Client: How does a small protein grip a site where exposed hydrophobic rings lie among arginines and acidic side chains? The target is glutathione S-transferase from Catellatospora methionotrophica, and the design is an 85-residue minibinder.

Target sequence: MLIYKILLPSEWAALEQAGQFDGSPFDHASGFVHLSSRDQVAATALRVFGGEPELVVVAVDPRAVTETLRWEESRDRGVFPHVYGPLLRSAVVAVYRVAGAAAVDEALPR

Starting binder: DEVESLLEKIDEAMDYADDFEPVLEKVKEVVEKAGDGNVSEEEIIEAIAIVEQLKRINWDENRDKFMPIFEALKEFLQKVLKKLQ

The two are predicted to dock like this:
């Protein structure tokens, strides 16, 4: 079961250059990197990235982040995967370039 | 005052969008510290980045209510940043 991070194209470029992703401004404010399950990722894209013309959705093997991964309740919105640490490029097993939030569900495997 | 008004507006946004409470609390903390004169340039830059990300959220029918709040927050934080530079 893979988990997913929605990135801006500039964030993906920075991840490739640095070899890791240290978090968005939201991630820094929360103290962890926010990820989504396959069932959560499309709704998250629409809510948080609805105005973006292009997104980069990366698939992460949860076994690659075992030491930092926590599944935590987000109030009334369900249980979400949080990574307490950087997301290494080596943890990314697939990259999907998506033409906006509405296209995320169809772009990803079931 | 301007700080008190902004803090009340942040609280209103937190009541509506409780899934963003941690990030809104961070902005609130930075605004409070700016009002006390105990804030760093790095903290202000980070808070501005958070506000920019908040403006990208799909607020649906509440866009007209919240977007002016985020613009006011950005303007305040930019003024404080200018004083520190």
């Amino acid at each position: 079961m893979l988990i997913y991070k929605i990135l801006l194209p500039s964030e993906w470029a920075a991840l490739e250059q640095a070899g890791q992703f240290d978090g968005s401004p939201f991630d820094h404010a929360s103290g962890f990197v926010h990820l989504s399950s396959r069932d959560q990722v499309a709704a998250t894209a629409l809510r948080v990235f609805g105005g973006e013309p292009e997104l980069v959705v990366v698939a992460v093997d949860p076994r690659a982040v075992t030491e930092t991964l926590r599944w935590e309740e987000s109030r009334d919105r369900g249980v979400f995967p949080h990574v307490y640490g950087p997301l290494l490029r080596s943890a990314v097993v697939a990259v999907y370039r998506v033409a906006g939030a509405a296209a995320v569900d169809e772009a990803l495997p079931r | 005052d301007e700080v008190e008004s902004l803090l009340e507006k942040i609280d209103e946004a937190m009541d509506y969008a409780d899934d963003f409470e941690p990030v809104l609390e961070k902005v609130k903390e930075v605004v409070e510290k700016a009002g006390d004169g105990n804030v760093s340039e790095e903290e202000i830059i980070e808070a501005i980045a958070i506000v920019e990300q908040l403006k990208r959220i799909n607020w649906d029918e509440n866009r007209d209510k919240f977007m002016p709040i985020f613009e006011a927050l950005k303007e305040f934080l930019q003024k404080v940043l200018k004083k520190l530079q």

Consultant: Every structure and binding effect here is inferred by computation rather than measured. In the starting model, binder Phe20, Val23, Ile50, Gln53, Leu54 and Ile57 gather around target Phe26. Binder Asp19, Glu21 and Arg56 form salt bridges nearby. Each step alters the template, meaning the best binder so far.

Client: Does p.Glu21Asn help or hurt?

Consultant: It hurts predicted binding, so the template stays. Glu21, in the binder's second helix, forms a salt bridge with target Arg75. Asparagine is shorter and uncharged, so losing that pairing is a plausible cause, but the variant cannot be placed reliably on the target.

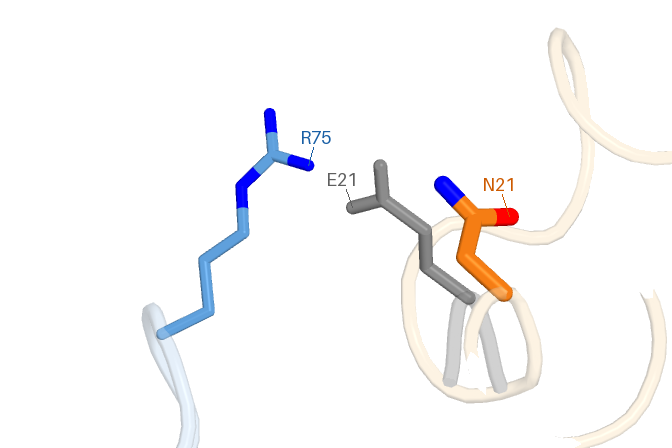
The p.Glu21Asn substitution beside target Arg75, with the old side chain gray, the new one orange and target residues blue. Dashes in these pictures mark polar contacts in a single prediction; a bond that most other predictions lack is treated as absent in the text.

Client: True or false: p.Asp19Glu with p.Glu46Trp would boost affinity.

Consultant: False; predicted affinity goes down. Binder Asp19, in a loop, bridges target Arg47 and Arg77, while Glu46, in the binder's third helix, grazes target His28 and Ala29. The longer acid might fit poorly, or tryptophan might be too bulky. The new arrangement is uncertain, and neither substitution can be singled out.

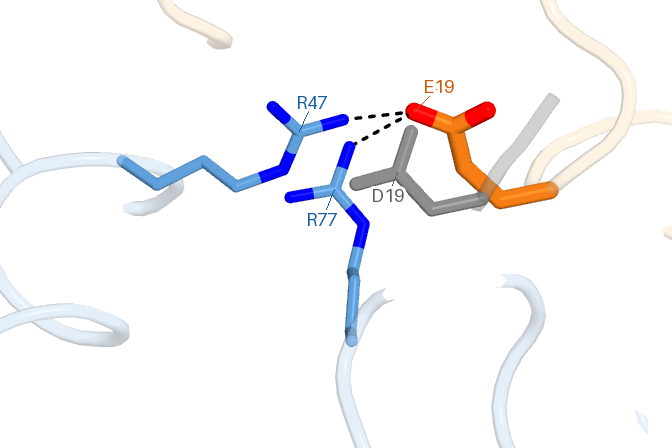
The p.Asp19Glu substitution with target Arg47 and Arg77.

Client: Does binding get worse or better with p.Lys26Ala and p.Ile57Tyr?

Consultant: Much worse, the prediction says. In the template, second-helix Lys26 rests against target Ala29, and loop residue Ile57 against target Phe26. Alanine shortens one side chain while tyrosine enlarges the other, and no dependable bound structure emerges to show which matters.

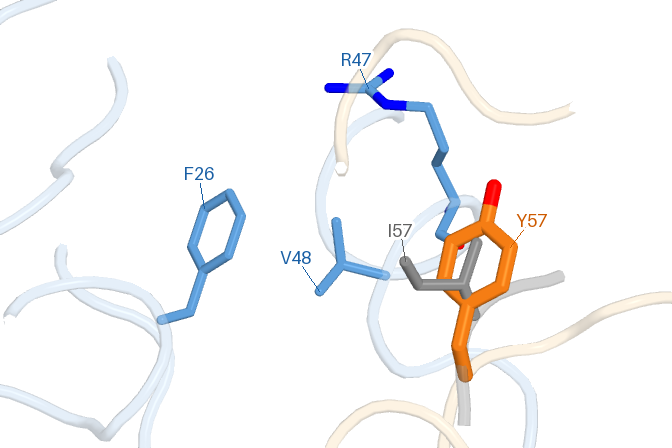
The p.Ile57Tyr substitution with target Phe26, Arg47 and Val48.

Client: If p.Phe20Tyr and p.Ile57Asn were adopted, would they be worth keeping?

Consultant: No, modelled binding declines steeply. The binder's loop residue Phe20 nestles against target Phe26, Arg47 and Val48, and binder Ile57 touches that same phenylalanine. Both substitutions add polar groups, which are costly to bury without hydrogen-bond partners. That may be the trouble, though the variant's contacts are unresolved.

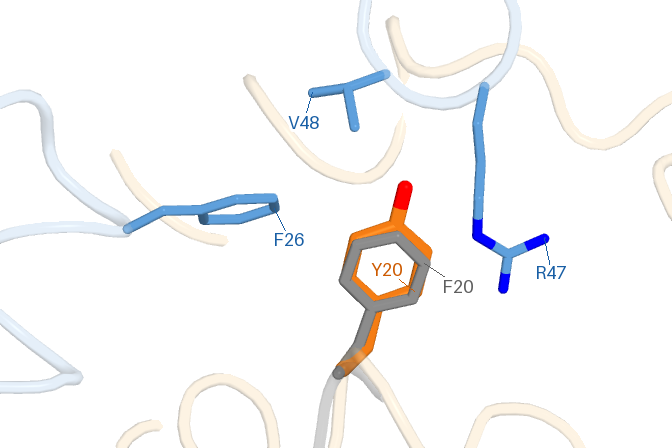
The p.Phe20Tyr substitution, laid onto the earlier design's pose, with target Phe26, Arg47 and Val48.

Client: Should p.Ile57Tyr alone go into the affinity-maturation round?

Consultant: No; it is predicted to undermine binding severely, leaving no trustworthy placement. Tyrosine therefore does harm even with binder Lys26 intact. I infer that the space isoleucine occupies beside target Phe26 cannot accommodate a large ring with a polar tip.

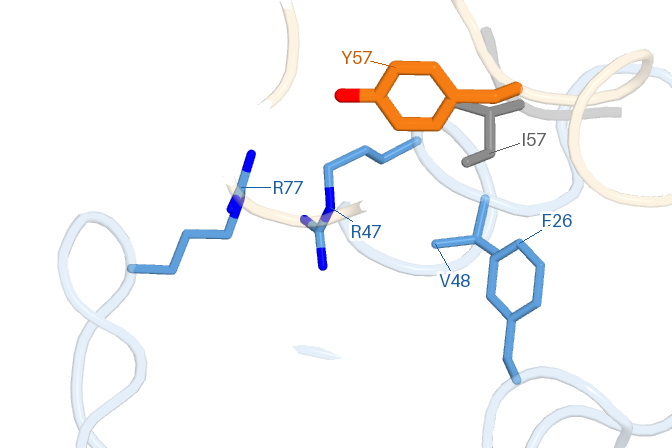
The p.Ile57Tyr substitution with target Phe26, Arg47, Val48 and Arg77.

Client: Does p.Ile50Val help or hurt?

Consultant: It helps predicted binding and enters the template. At this third-helix position, valine lies against target Pro25 and Phe26 just as isoleucine does. Being one carbon smaller, it may let the helix settle more comfortably, but the unchanged contacts do not explain the gain.

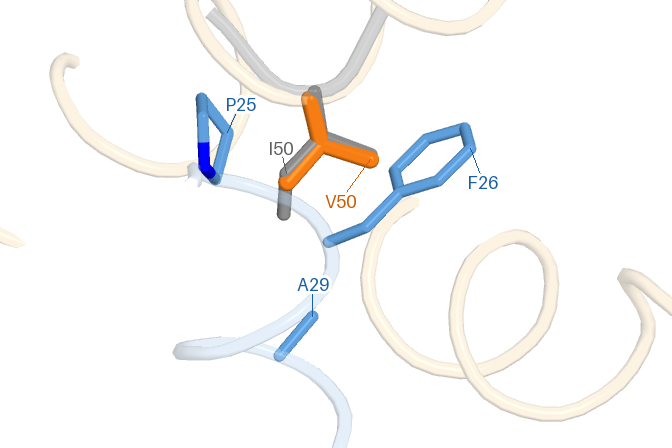
The p.Ile50Val substitution with target Pro25, Phe26 and Ala29.

Client: True or false: p.Glu21Asp would raise affinity.

Consultant: False; computed affinity falls. Aspartate keeps the negative charge but loses the salt bridge to target Arg75, presumably for lack of reach. Elsewhere, binder Phe20 parts from target Val48, and binder Val23 from target Ala29, so the cost may extend beyond the bridge.

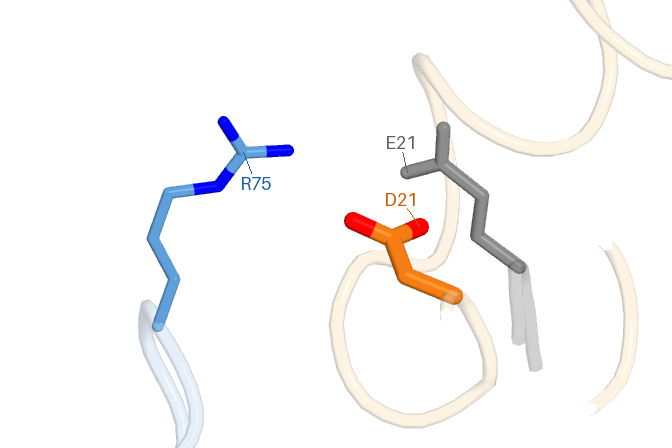
The p.Glu21Asp substitution beside target Arg75.

Client: Can you tell me whether binding gets worse or better with p.Leu54Met and p.Ile57Tyr?

Consultant: Far worse, by the prediction. Binder Leu54, in the third helix, and Ile57 both press on target Phe26, whereas the variant finds no convincing fit. Flexible methionine fails to rescue the tyrosine, and its own effect remains unknown.

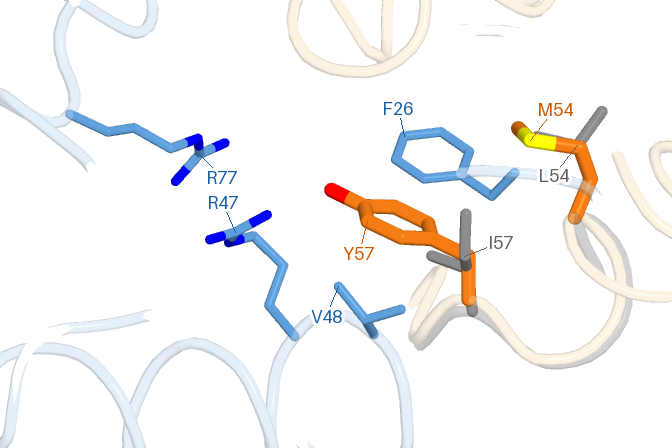
The p.Ile57Tyr and p.Leu54Met substitutions with target Phe26, Arg47, Val48 and Arg77.

Client: Would p.Glu21Leu and p.Arg56Ala be worth keeping?

Consultant: No, expected binding declines. The pair removes the salt bridges from binder Glu21 to target Arg75 and from third-helix Arg56 to target Glu52. Leucine only brushes the arginine, and alanine skims the surface around the glutamate. Binder Gln53 gains a contact with target Pro25, apparently too little compensation.

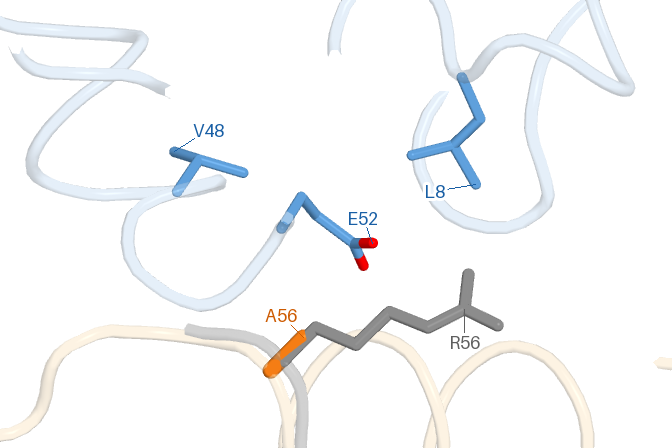
The p.Arg56Ala substitution with target Leu8, Val48 and Glu52.

Client: Should p.Arg56Gly and p.Asn58Leu go into affinity maturation?

Consultant: No; together they greatly weaken modelled binding. Glycine gives up the bridge to target Glu52 and may loosen the helix. In the following loop, leucine keeps asparagine's backbone hydrogen bond with target Arg47 but loses the packing against it. New hydrogen bonds, from binder Asp19 to target Ser74 and binder Glu46 to target His28, do not make up the difference.

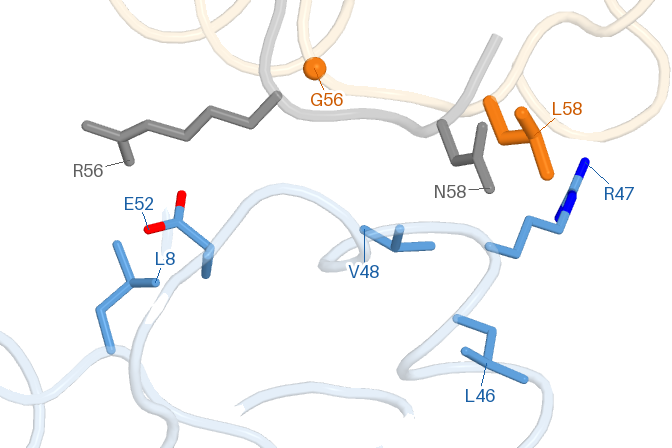
The p.Asn58Leu and p.Arg56Gly substitutions with target Leu46, Arg47, Val48 and Glu52.

Client: Does p.Leu54Pro with p.Asn58Asp help or hurt?

Consultant: It hurts badly in the prediction, and the binder's position becomes uncertain. Proline replaces a leucine touching target Phe26 and tends to disrupt helices. Aspartate adds a charge where binder Asn58 meets the backbone of target Arg47. Helix damage is plausible, but this step does not isolate it.

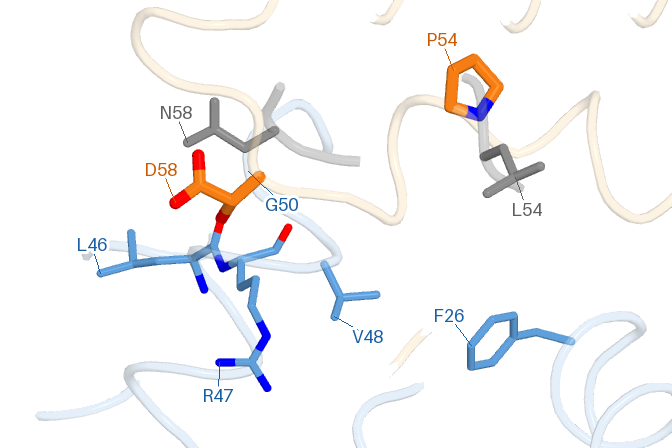
The p.Asn58Asp and p.Leu54Pro substitutions with target Phe26, Leu46, Arg47 and Val48.

Client: True or false: p.Asp18Pro would boost affinity.

Consultant: True, predicted affinity goes up, and proline joins Val50 in the template. Before this step, binder Asp18 forms a salt bridge with target Arg77; proline merely grazes target Arg75 and Asp76. Contacts alone do not account for the gain. Proline restricts the backbone, so it may steady the loop carrying binder Asp19 and Phe20.

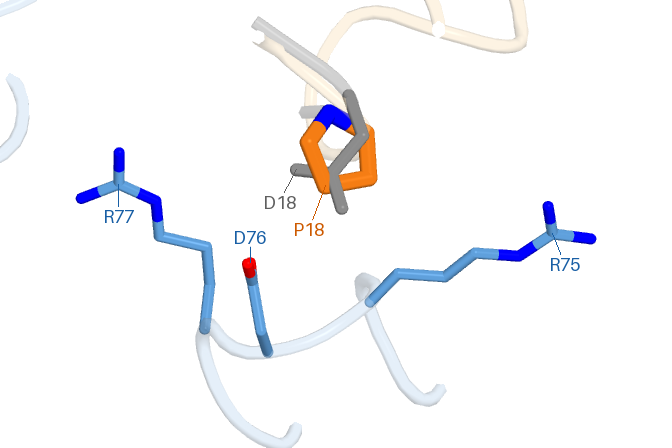
The p.Asp18Pro substitution with target Arg75, Asp76 and Arg77.

Client: Is binding worse or better with p.Val23Ile and p.Ile57Val?

Consultant: Better, according to the model, and both are carried forward. Second-helix residue 23 grows while loop residue 57 shrinks, and both still touch target Phe26. Binder residue 23 no longer meets target Ala29, and binder Phe20 loses target Val48. The pair may fit the ring more snugly, though the credit cannot be divided.

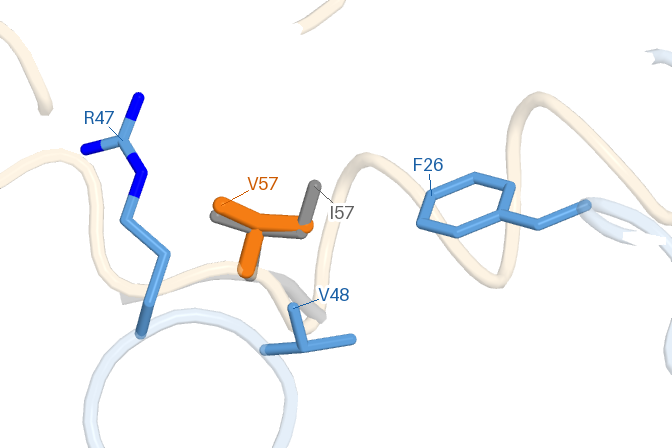
The p.Ile57Val substitution with target Phe26, Arg47 and Val48.

Client: If p.Pro22Lys and p.Glu46Leu were adopted, would they earn their place?

Consultant: Yes, computed binding improves, and both enter the template. Neither old residue touches the target consistently. Now binder Lys22 lies against target Phe32, and binder Leu46 against target His28. Their hydrocarbon portions suit those rings and may broaden the interface, while removing proline could also benefit the second helix. Either substitution might supply most of the gain.

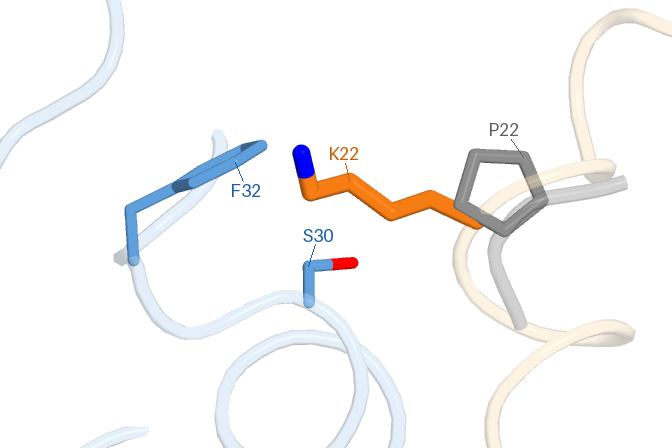
The p.Pro22Lys substitution with target Ser30 and Phe32.

Client: On this template, should p.Glu21Asp go into affinity maturation?

Consultant: Optional; predicted binding is about the same, and the template keeps glutamate. Aspartate again loses the bridge to target Arg75, this time retaining a glancing contact. The bridge's value seems to depend on the surrounding interface, which may now tolerate its loss better.

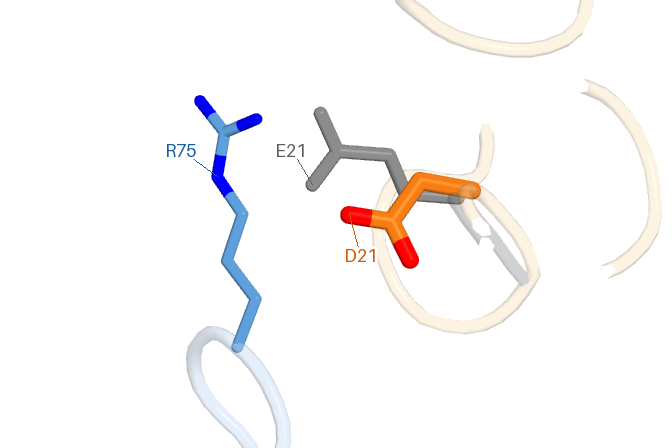
The p.Glu21Asp substitution with target Arg75.

Client: Does p.Pro18Glu with p.Asp19Gln help or hurt?

Consultant: It hurts modelled binding greatly. Binder Glu18 brings a negative charge close to target Asp76. Neutral binder Gln19 still touches target Arg47 and hydrogen-bonds to Arg77, but both salt bridges disappear, and binder Phe20 also loses target Arg47. Repulsion, weaker attraction and a looser loop could all contribute.

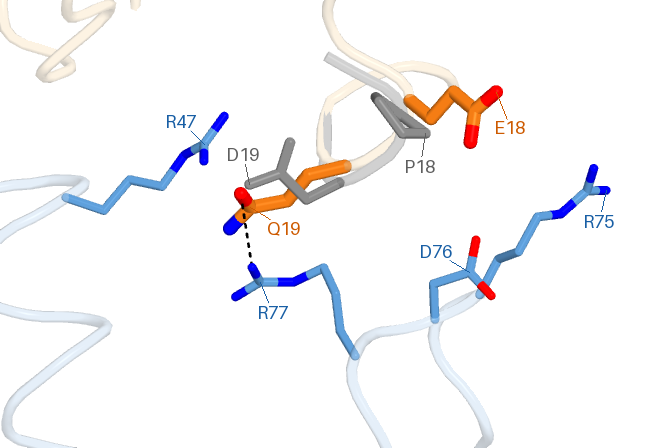
The p.Asp19Gln and p.Pro18Glu substitutions with target Arg47, Arg75, Asp76 and Arg77.

Client: True or false: p.Phe20Lys with p.Ala49Ser would increase affinity.

Consultant: False; expected affinity drops sharply, with no reliable bound arrangement. Binder Phe20 covers target Phe26 and Arg47, and third-helix Ala49 touches target Pro25. Lysine would put a positive charge near arginine, and serine a hydroxyl against a nonpolar ring. Either could spoil the fit.

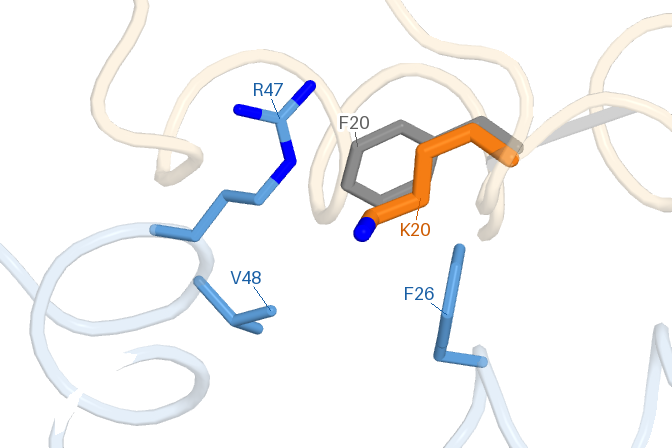
The p.Phe20Lys substitution with target Phe26, Arg47 and Val48.

Client: Can you tell me whether p.Glu41Ile makes binding worse or better?

Consultant: Far worse, in the prediction. Neither side chain at this third-helix position has a lasting target contact, yet the binder shifts. Its Val50 leaves target Phe26 and its Gln53 loses a hydrogen bond to that residue's backbone, although its Leu46 gains target Pro25. The effect appears indirect, and the contacts do not reveal why the binder moves.

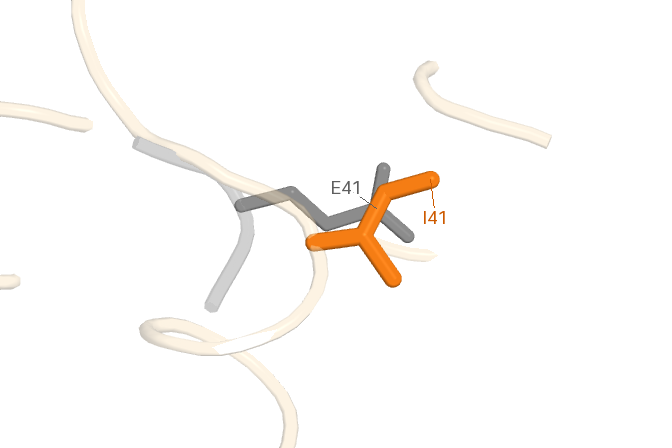
The p.Glu41Ile substitution, with no target residue close enough to be drawn.

Client: Which design is best overall?

Consultant: The template carrying p.Asp18Pro, p.Pro22Lys, p.Val23Ile, p.Glu46Leu, p.Ile50Val and p.Ile57Val. It is predicted to bind far better than the starting design, and its interface is modelled with confidence.

Final binder: DEVESLLEKIDEAMDYAPDFEKILEKVKEVVEKAGDGNVSEEEIILAIAVVEQLKRVNWDENRDKFMPIFEALKEFLQKVLKKLQ

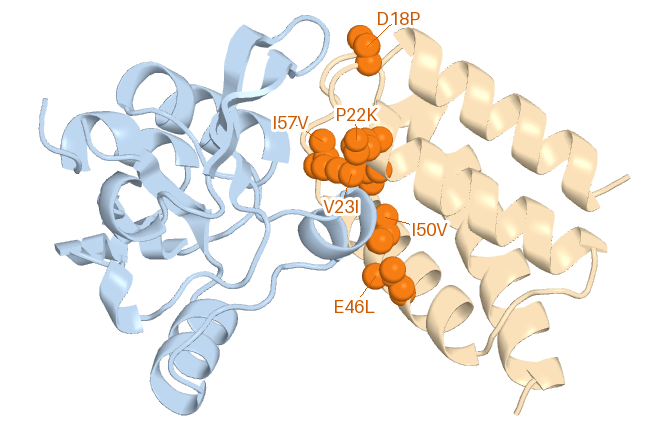
The whole final complex, with the target pale blue, the binder pale orange and side chains that differ from the start as orange spheres.

Client: What does this target want from a binder?

Consultant: The predictions favor a closely fitted hydrophobic cradle around target Phe26, built from binder Phe20, Ile23, Val50, Leu54 and Val57, with binder Ala49 against target Pro25. Compact branched side chains suit positions 50 and 57. Binder Gln53 and Asn58 add hydrogen bonds to the target backbone at Phe26 and Arg47, respectively. At the edge, binder Lys22 and Leu46 are favored as a pair, reaching target Phe32 and His28.

Around that cradle, the models prefer complementary charges: binder Asp19 for target Arg47 and Arg77, and binder Arg56 for target Glu52, though both preferences rest on paired substitutions. Binder Glu21 reaches target Arg75, but aspartate serves about equally in the refined design. Proline suits loop position 18 even at the price of a salt bridge.

The clearest thing to avoid is tyrosine at binder position 57. The paired steps also caution against added polarity in the cradle, proline within the third helix, and neutralizing position 19 while placing an acid near target Asp76. Finally, the predictions favor keeping binder Glu41 over isoleucine, even though it makes no steady contact with the target.